The target was the UPF0235 protein C8D86_12020 from Aquicella.

Target sequence: MLRLAKPEAPWYYWRDSALYLHIYLQPRASKNEITGVHEDCLKVRLTAPPIEGRANLALLKYLAHCFKVAERQVTLVKGEQSRKKWIRIDSPRDLSLINT

Starting minibinder sequence: MIEADIDRIAALAEQGDEAGFDKALVDFATKNSPLFFPDDPTEEEKRQRRELIRALRRAYRRVKRNPRLRRRILRVLRQVERLQ

Every structure and outcome here was computed, and none was confirmed by experiment.

Step 1 made the change Ala29→Leu in helix 2 of the binder, where alanine rested against the target's Ile51. Relative to the template (the best design so far, here the starting one), leucine seemed to strongly disfavor the predicted complex. The variant had no reliable placement on the target. Since both residues are nonpolar, the likely problem was a lack of room for the larger one.

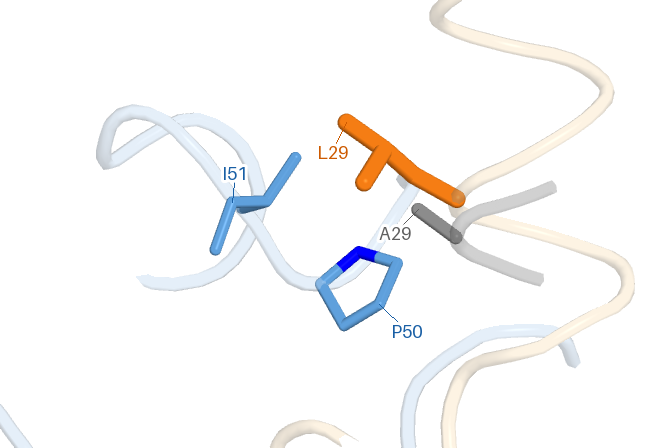
Ala29→Leu beside target Pro50 and Ile51, with the old side chain in gray, the new one in orange and target residues in blue. Only one of the repeated predictions is pictured each time, with dashes for its possible hydrogen bonds; some don't hold up in repeat predictions, and the text doesn't count them.

Step 2 paired Ala29→Ile with Pro34→Ser, both in helix 2. The alanine touched target Ile51, while the proline only grazed target Arg83. I'd call the pair a heavy loser for predicted binding. No trustworthy complex emerged. Crowding by the branched isoleucine would fit step 1, but its effect could not be separated from that of the serine.

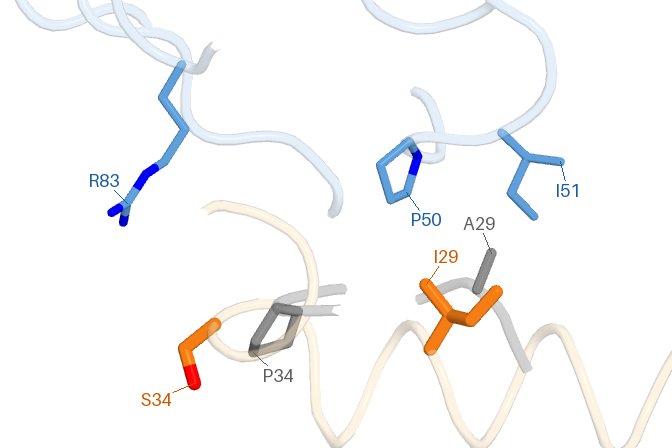
Ala29→Ile and Pro34→Ser with target Pro50, Ile51 and Arg83.

Step 3 tried Arg72→Tyr in helix 4. The arginine formed a salt bridge with target Glu52, although it also lay near the like charge of target Arg54. Per the model, the change probably lowered affinity sharply. The binder's position became uncertain, suggesting that the attraction to Glu52 was worth more than any relief from repulsion that a neutral ring offered.

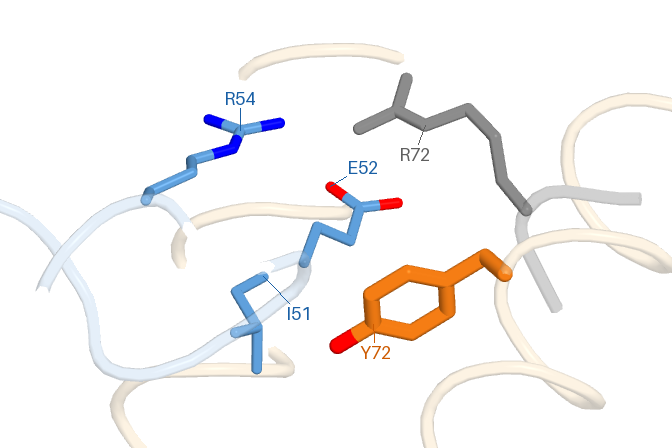
Arg72→Tyr, overlaid on the template's pose, with target Ile51, Glu52 and Arg54.

Step 4 introduced Leu25→Lys in helix 2, where leucine lay against target Ile51. With lysine, the design ranked far below the template as a predicted binder. There was no dependable arrangement to inspect, but a charged group is costly to strip of water and probably made a poor partner for isoleucine.

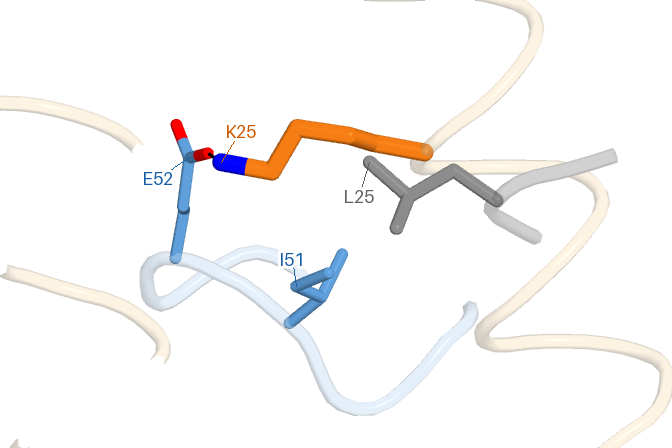
Leu25→Lys with target Ile51 and Glu52.

Step 5 altered the same contact with target Ile51 through Leu25→Ile. Following this change, the target was expected to be bound about as well as by the template, which was kept. Isoleucine still met Ile51, so moving the branch point apparently mattered little while the side chain stayed hydrophobic and similar in size.

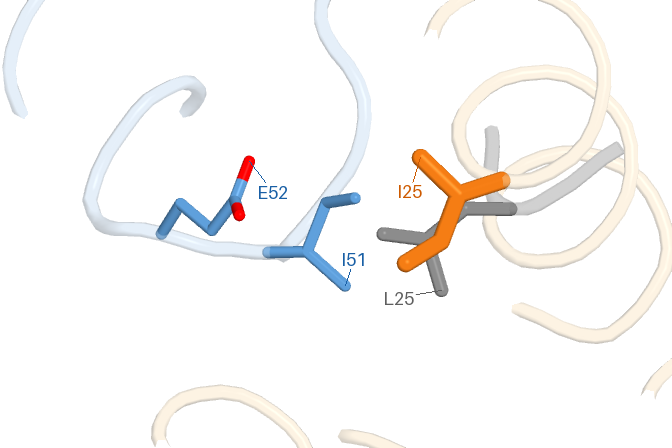
Leu25→Ile with target Ile51 and Glu52.

Step 6 made Leu83→Phe near the end of helix 4, where leucine scarcely reached target Gln81. Relative to the template, the change seemed to leave modelled complex formation essentially unaffected, and it was not adopted. The ring settled against Gln81, and binder Ala29 gained a contact with target Pro50. Covering a flexible polar side chain may simply have been worth little.

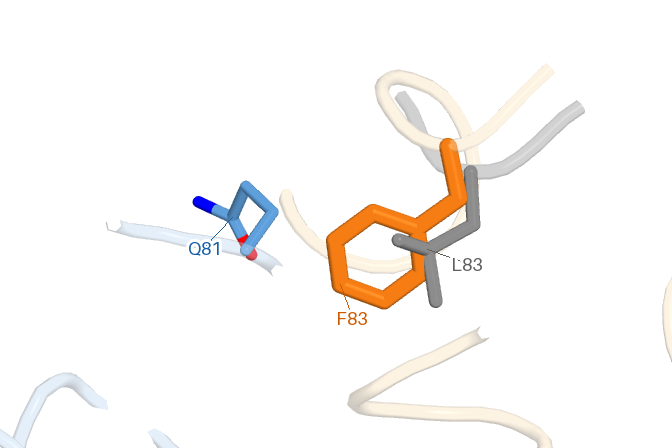
Leu83→Phe with target Gln81.

Step 7 put an acid in place of the leucine touching target Ile51, with Leu25→Glu. On the prediction, I'd call it a loser for binding by a wide margin. The variant found no convincing position on the target. Both signs of charge had now failed here, which pointed to the loss of hydrophobic contact as the shared cause.

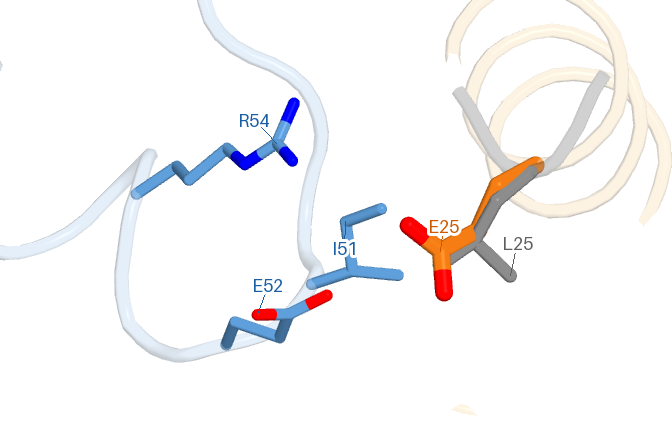
Leu25→Glu with target Ile51, Glu52 and Arg54.

Step 8 tried Thr30→Gln in helix 2, where threonine only brushed target Arg28 and Pro49. Per the model, this probably boosted affinity, and the variant became the template. The glutamine side chain hydrogen-bonded to the backbones of target Arg28 and Thr47 and leaned on Pro49, while its own backbone made a hydrogen bond to Arg28. Its greater length likely carried a polar group across a gap that threonine could not span.

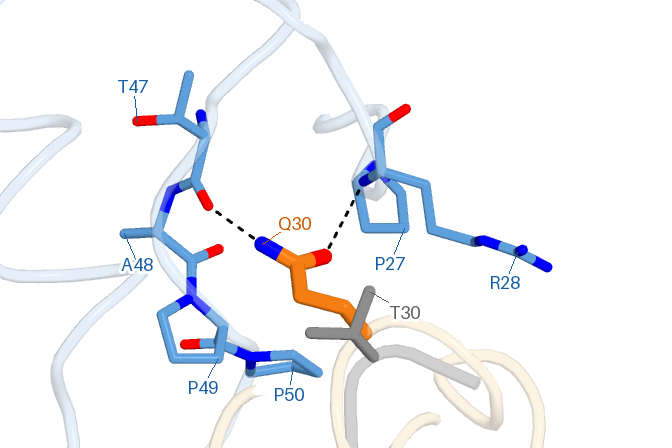
Thr30→Gln with target Pro27, Arg28, Thr47, Ala48, Pro49 and Pro50.

Step 9 made Asp39→Ile in the loop after helix 2. The aspartate hydrogen-bonded to target Ser82 and to the backbone of target Arg83. With isoleucine, predicted binding ranked far below that of the new template. No reliable complex was obtained. A hydrocarbon side chain cannot accept hydrogen bonds, so the loop probably lost a polar anchor.

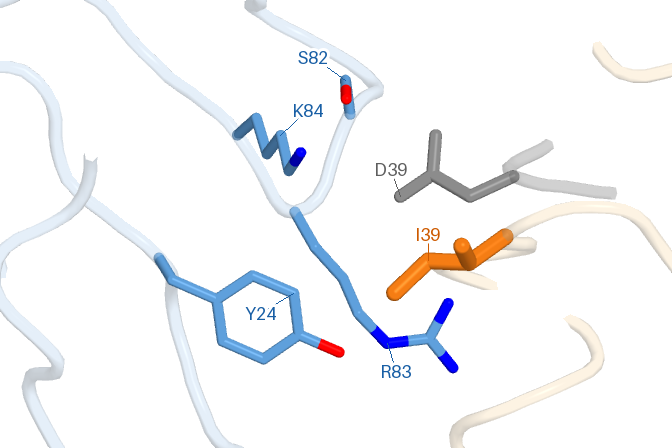
Asp39→Ile, overlaid on the template's pose, with target Tyr24, Ser82, Arg83 and Lys84.

Step 10 combined Ala29→Trp with Phe37→Gln. The alanine sat on target Ile51, and the loop phenylalanine nestled among target Pro27, Pro50, Ser82 and Arg83. Following these changes, the target was predicted to be bound much worse than by the template. The new contacts could not be read with confidence. Adding bulk at position 29 or removing the ring at position 37 could each have been responsible.

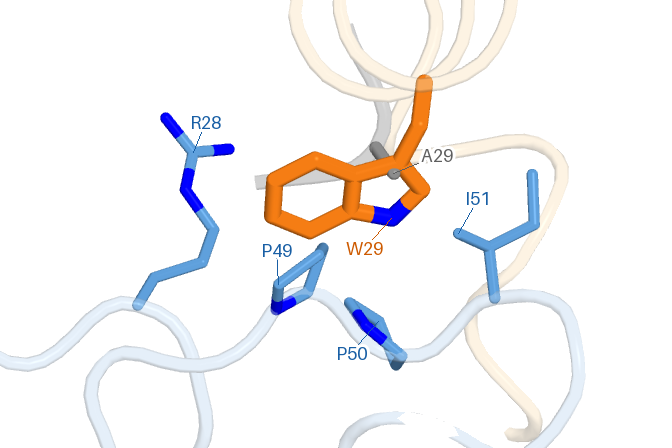
Ala29→Trp with target Arg28, Pro49, Pro50 and Ile51.

Step 11 tested Leu25→Pro, again replacing a helix 2 contact with target Ile51. Relative to the template, proline seemed to greatly disfavor formation of the computed complex. The binder had no well-defined placement. Proline is nonpolar, but it is short and lacks the backbone amide hydrogen used in a helix, so it may have both weakened the contact and distorted the helix.

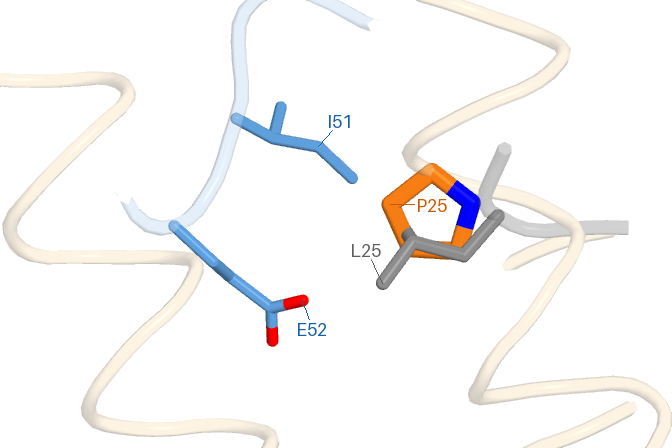
Leu25→Pro, overlaid on the template's pose, with target Ile51 and Glu52.

Step 12 joined Gln30→Trp with Phe37→Tyr. The glutamine hydrogen-bonded with target Arg28 and Thr47 and touched Pro49, while the phenylalanine contacted target Pro27, Pro50, Ser82 and Arg83. I'd call the pair a winner for predicted binding, and both changes entered the template. Trp30 lay against Arg28 and kept a hydrogen bond to the Thr47 backbone, Tyr37 retained the old ring's partners, and binder Val76 gained a contact with target Ile51. An indole offers a broad face to arginine along with a hydrogen bond donor, which may have helped, but neither change was tested alone.

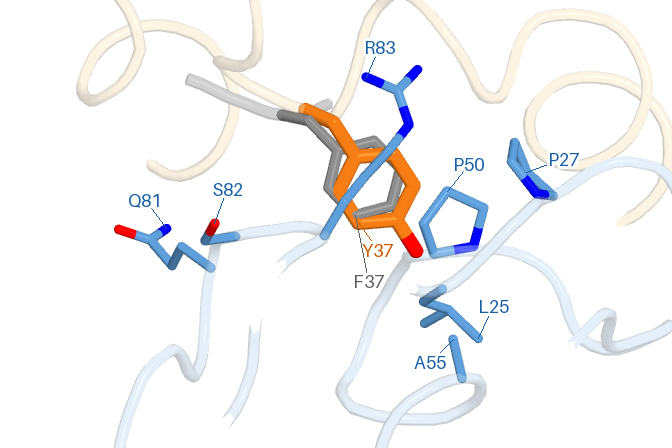
Phe37→Tyr among target residues including Pro27, Pro50, Ser82 and Arg83.

Step 13 used Tyr37→Trp to enlarge the ring seated among target Pro27, Pro50, Ser82 and Arg83. Per the model, affinity probably fell a long way. Tryptophan reached target Leu25 but gave up Ser82, and binder Ser33 lost its contact with target Pro27, although the backbone of binder Trp30 gained a hydrogen bond to target Arg28. The larger ring may have shifted the fit, but these exchanges did not readily explain so large a drop.

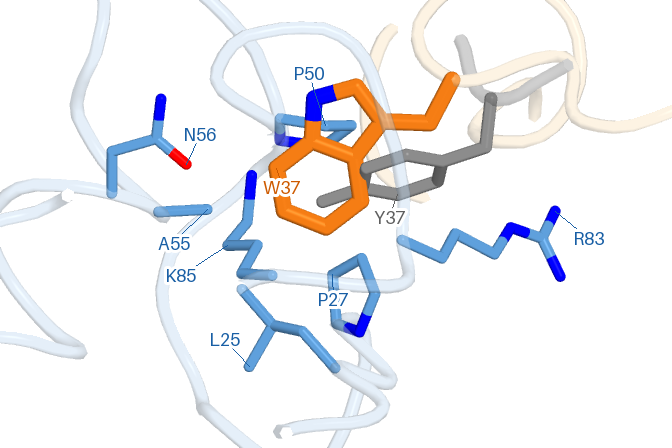
Tyr37→Trp among target residues including Leu25, Pro27, Pro50 and Arg83.

Step 14 made Pro38→Glu in the binder's loop, where proline rested on target Ser82. Following the change, the target was expected to be bound better than by the template, so Glu38 was carried forward. It lay against target Gln81 and Ser82 and formed a backbone-to-backbone hydrogen bond with Gln81. The backbone of binder Gln79 also gained a hydrogen bond to Gln81. Replacing proline frees a backbone amide and relaxes the chain's geometry, so the benefit may have owed more to the main chain than to the charge.

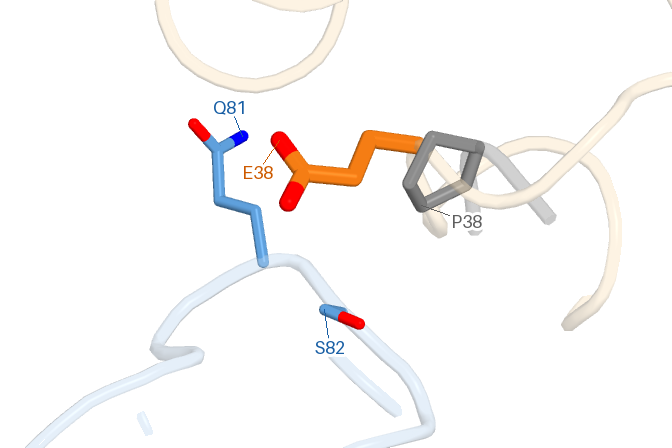
Pro38→Glu with target Gln81 and Ser82.

Step 15 tried Tyr37→Thr at the loop position touching target Pro27, Pro50, Ser82 and Arg83. With threonine, the design ranked far below the template in modelled binding. The short side chain merely skimmed target Gln81 and Arg83. Binder Ser33 and Val76 lost their contacts with target Pro27 and Ile51, respectively, and a new hydrogen bond from binder Arg82 to target Gln81 did not compensate. The ring had apparently helped seat the surrounding interface too.

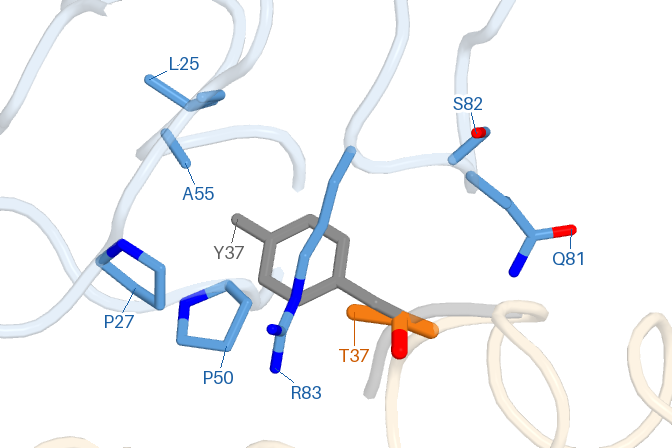
Tyr37→Thr among target residues including Pro27, Pro50, Gln81, Ser82 and Arg83.

Step 16 combined Phe36→Leu with Tyr37→Asn. Phe36, at the end of helix 2, covered target Pro50 and Ile51, and Tyr37 met target Pro27, Pro50, Ser82 and Arg83. Relative to the template, the pair seemed to strongly disfavor the predicted complex. Leu36 kept only Ile51, and Asn37 kept only Arg83, now with a hydrogen bond. Binder Ser33 came away from both prolines, Trp30 traded its bond to target Thr47 for contacts with target Ala48 and Pro49, and binder Gln79 gained a hydrogen bond to the backbone of target Glu52. Uncovering Pro27 and Pro50 was the likely cost, though each change's share was unknown.

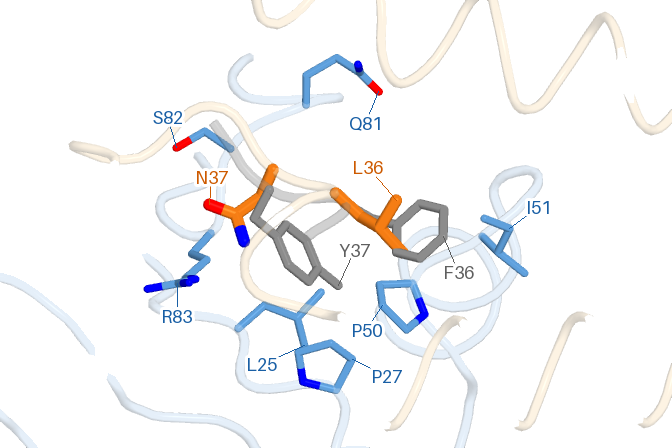
Phe36→Leu and Tyr37→Asn among target residues including Pro27, Pro50, Ile51 and Arg83.

Step 17 paired Ala29→Glu with Pro34→Lys, replacing the alanine against target Ile51 and the proline at the fringe of target Arg83. I'd call this a major loser for computed binding. No credible binding arrangement resulted. Glutamate brought both bulk and charge to a seemingly tight nonpolar spot, although the lysine could also have contributed.

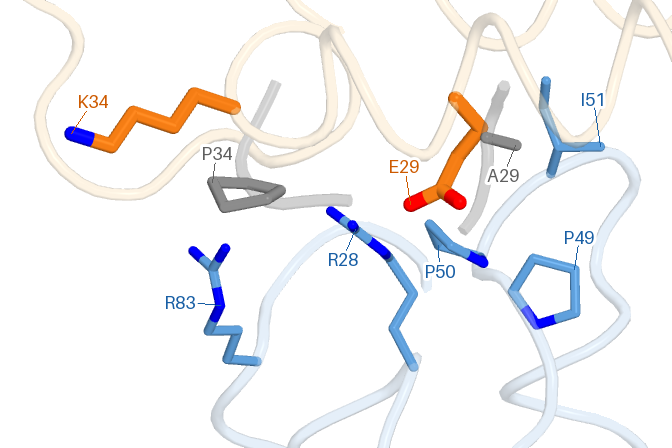
Ala29→Glu and Pro34→Lys with target Arg28, Pro49, Pro50, Ile51 and Arg83.

Step 18 made Leu25→Phe, where leucine still rested on target Ile51. Per the model, this probably did not alter affinity appreciably, and the template kept leucine. Phenylalanine preserved the Ile51 contact, suggesting that the site had room for a larger hydrophobic group but offered no reward for it.

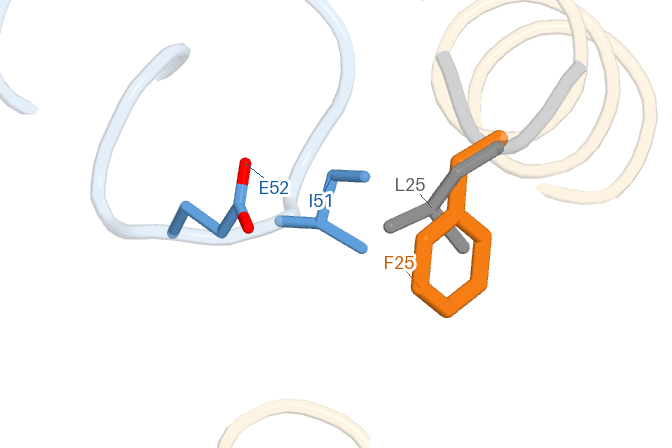
Leu25→Phe with target Ile51 and Glu52.

The best design was the one from step 14, which differed from the start by Thr30→Trp, Phe37→Tyr and Pro38→Glu. Its predicted binding was far better than the starting design's, and its interface was modelled with confidence.

Final sequence: MIEADIDRIAALAEQGDEAGFDKALVDFAWKNSPLFYEDDPTEEEKRQRRELIRALRRAYRRVKRNPRLRRRILRVLRQVERLQ

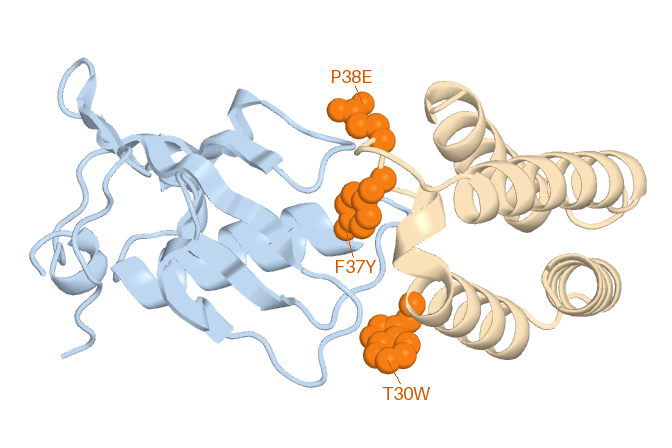
The whole final complex, with the target in pale blue, the binder in pale orange and the side chains that differ from the start as orange spheres.

Taken together, the predictions favored a binder that covered the target's Pro27, Pro49, Pro50 and Ile51 with well-fitted nonpolar groups. Binder position 25 accepted leucine, isoleucine or phenylalanine, and position 29 did best as alanine. Position 37 suited a single aromatic ring, tyrosine or phenylalanine, next to binder Phe36, which was never changed alone. Position 30 favored a long side chain able to hydrogen-bond to the target's Thr47 backbone, either glutamine or, alongside Tyr37, tryptophan.

Around that core, the predictions favored polar anchors: binder Asp39 against target Ser82 and Arg83, binder Arg72 paired with target Glu52, and binder Glu38 joined through its backbone to target Gln81. The salt bridge from binder Asp22 to target Arg54 persisted but went untested. What the predictions argued against was charge or proline at binder position 25, extra bulk at 29, tryptophan or a small polar residue at 37, and giving up the polar pairings at 39 and 72.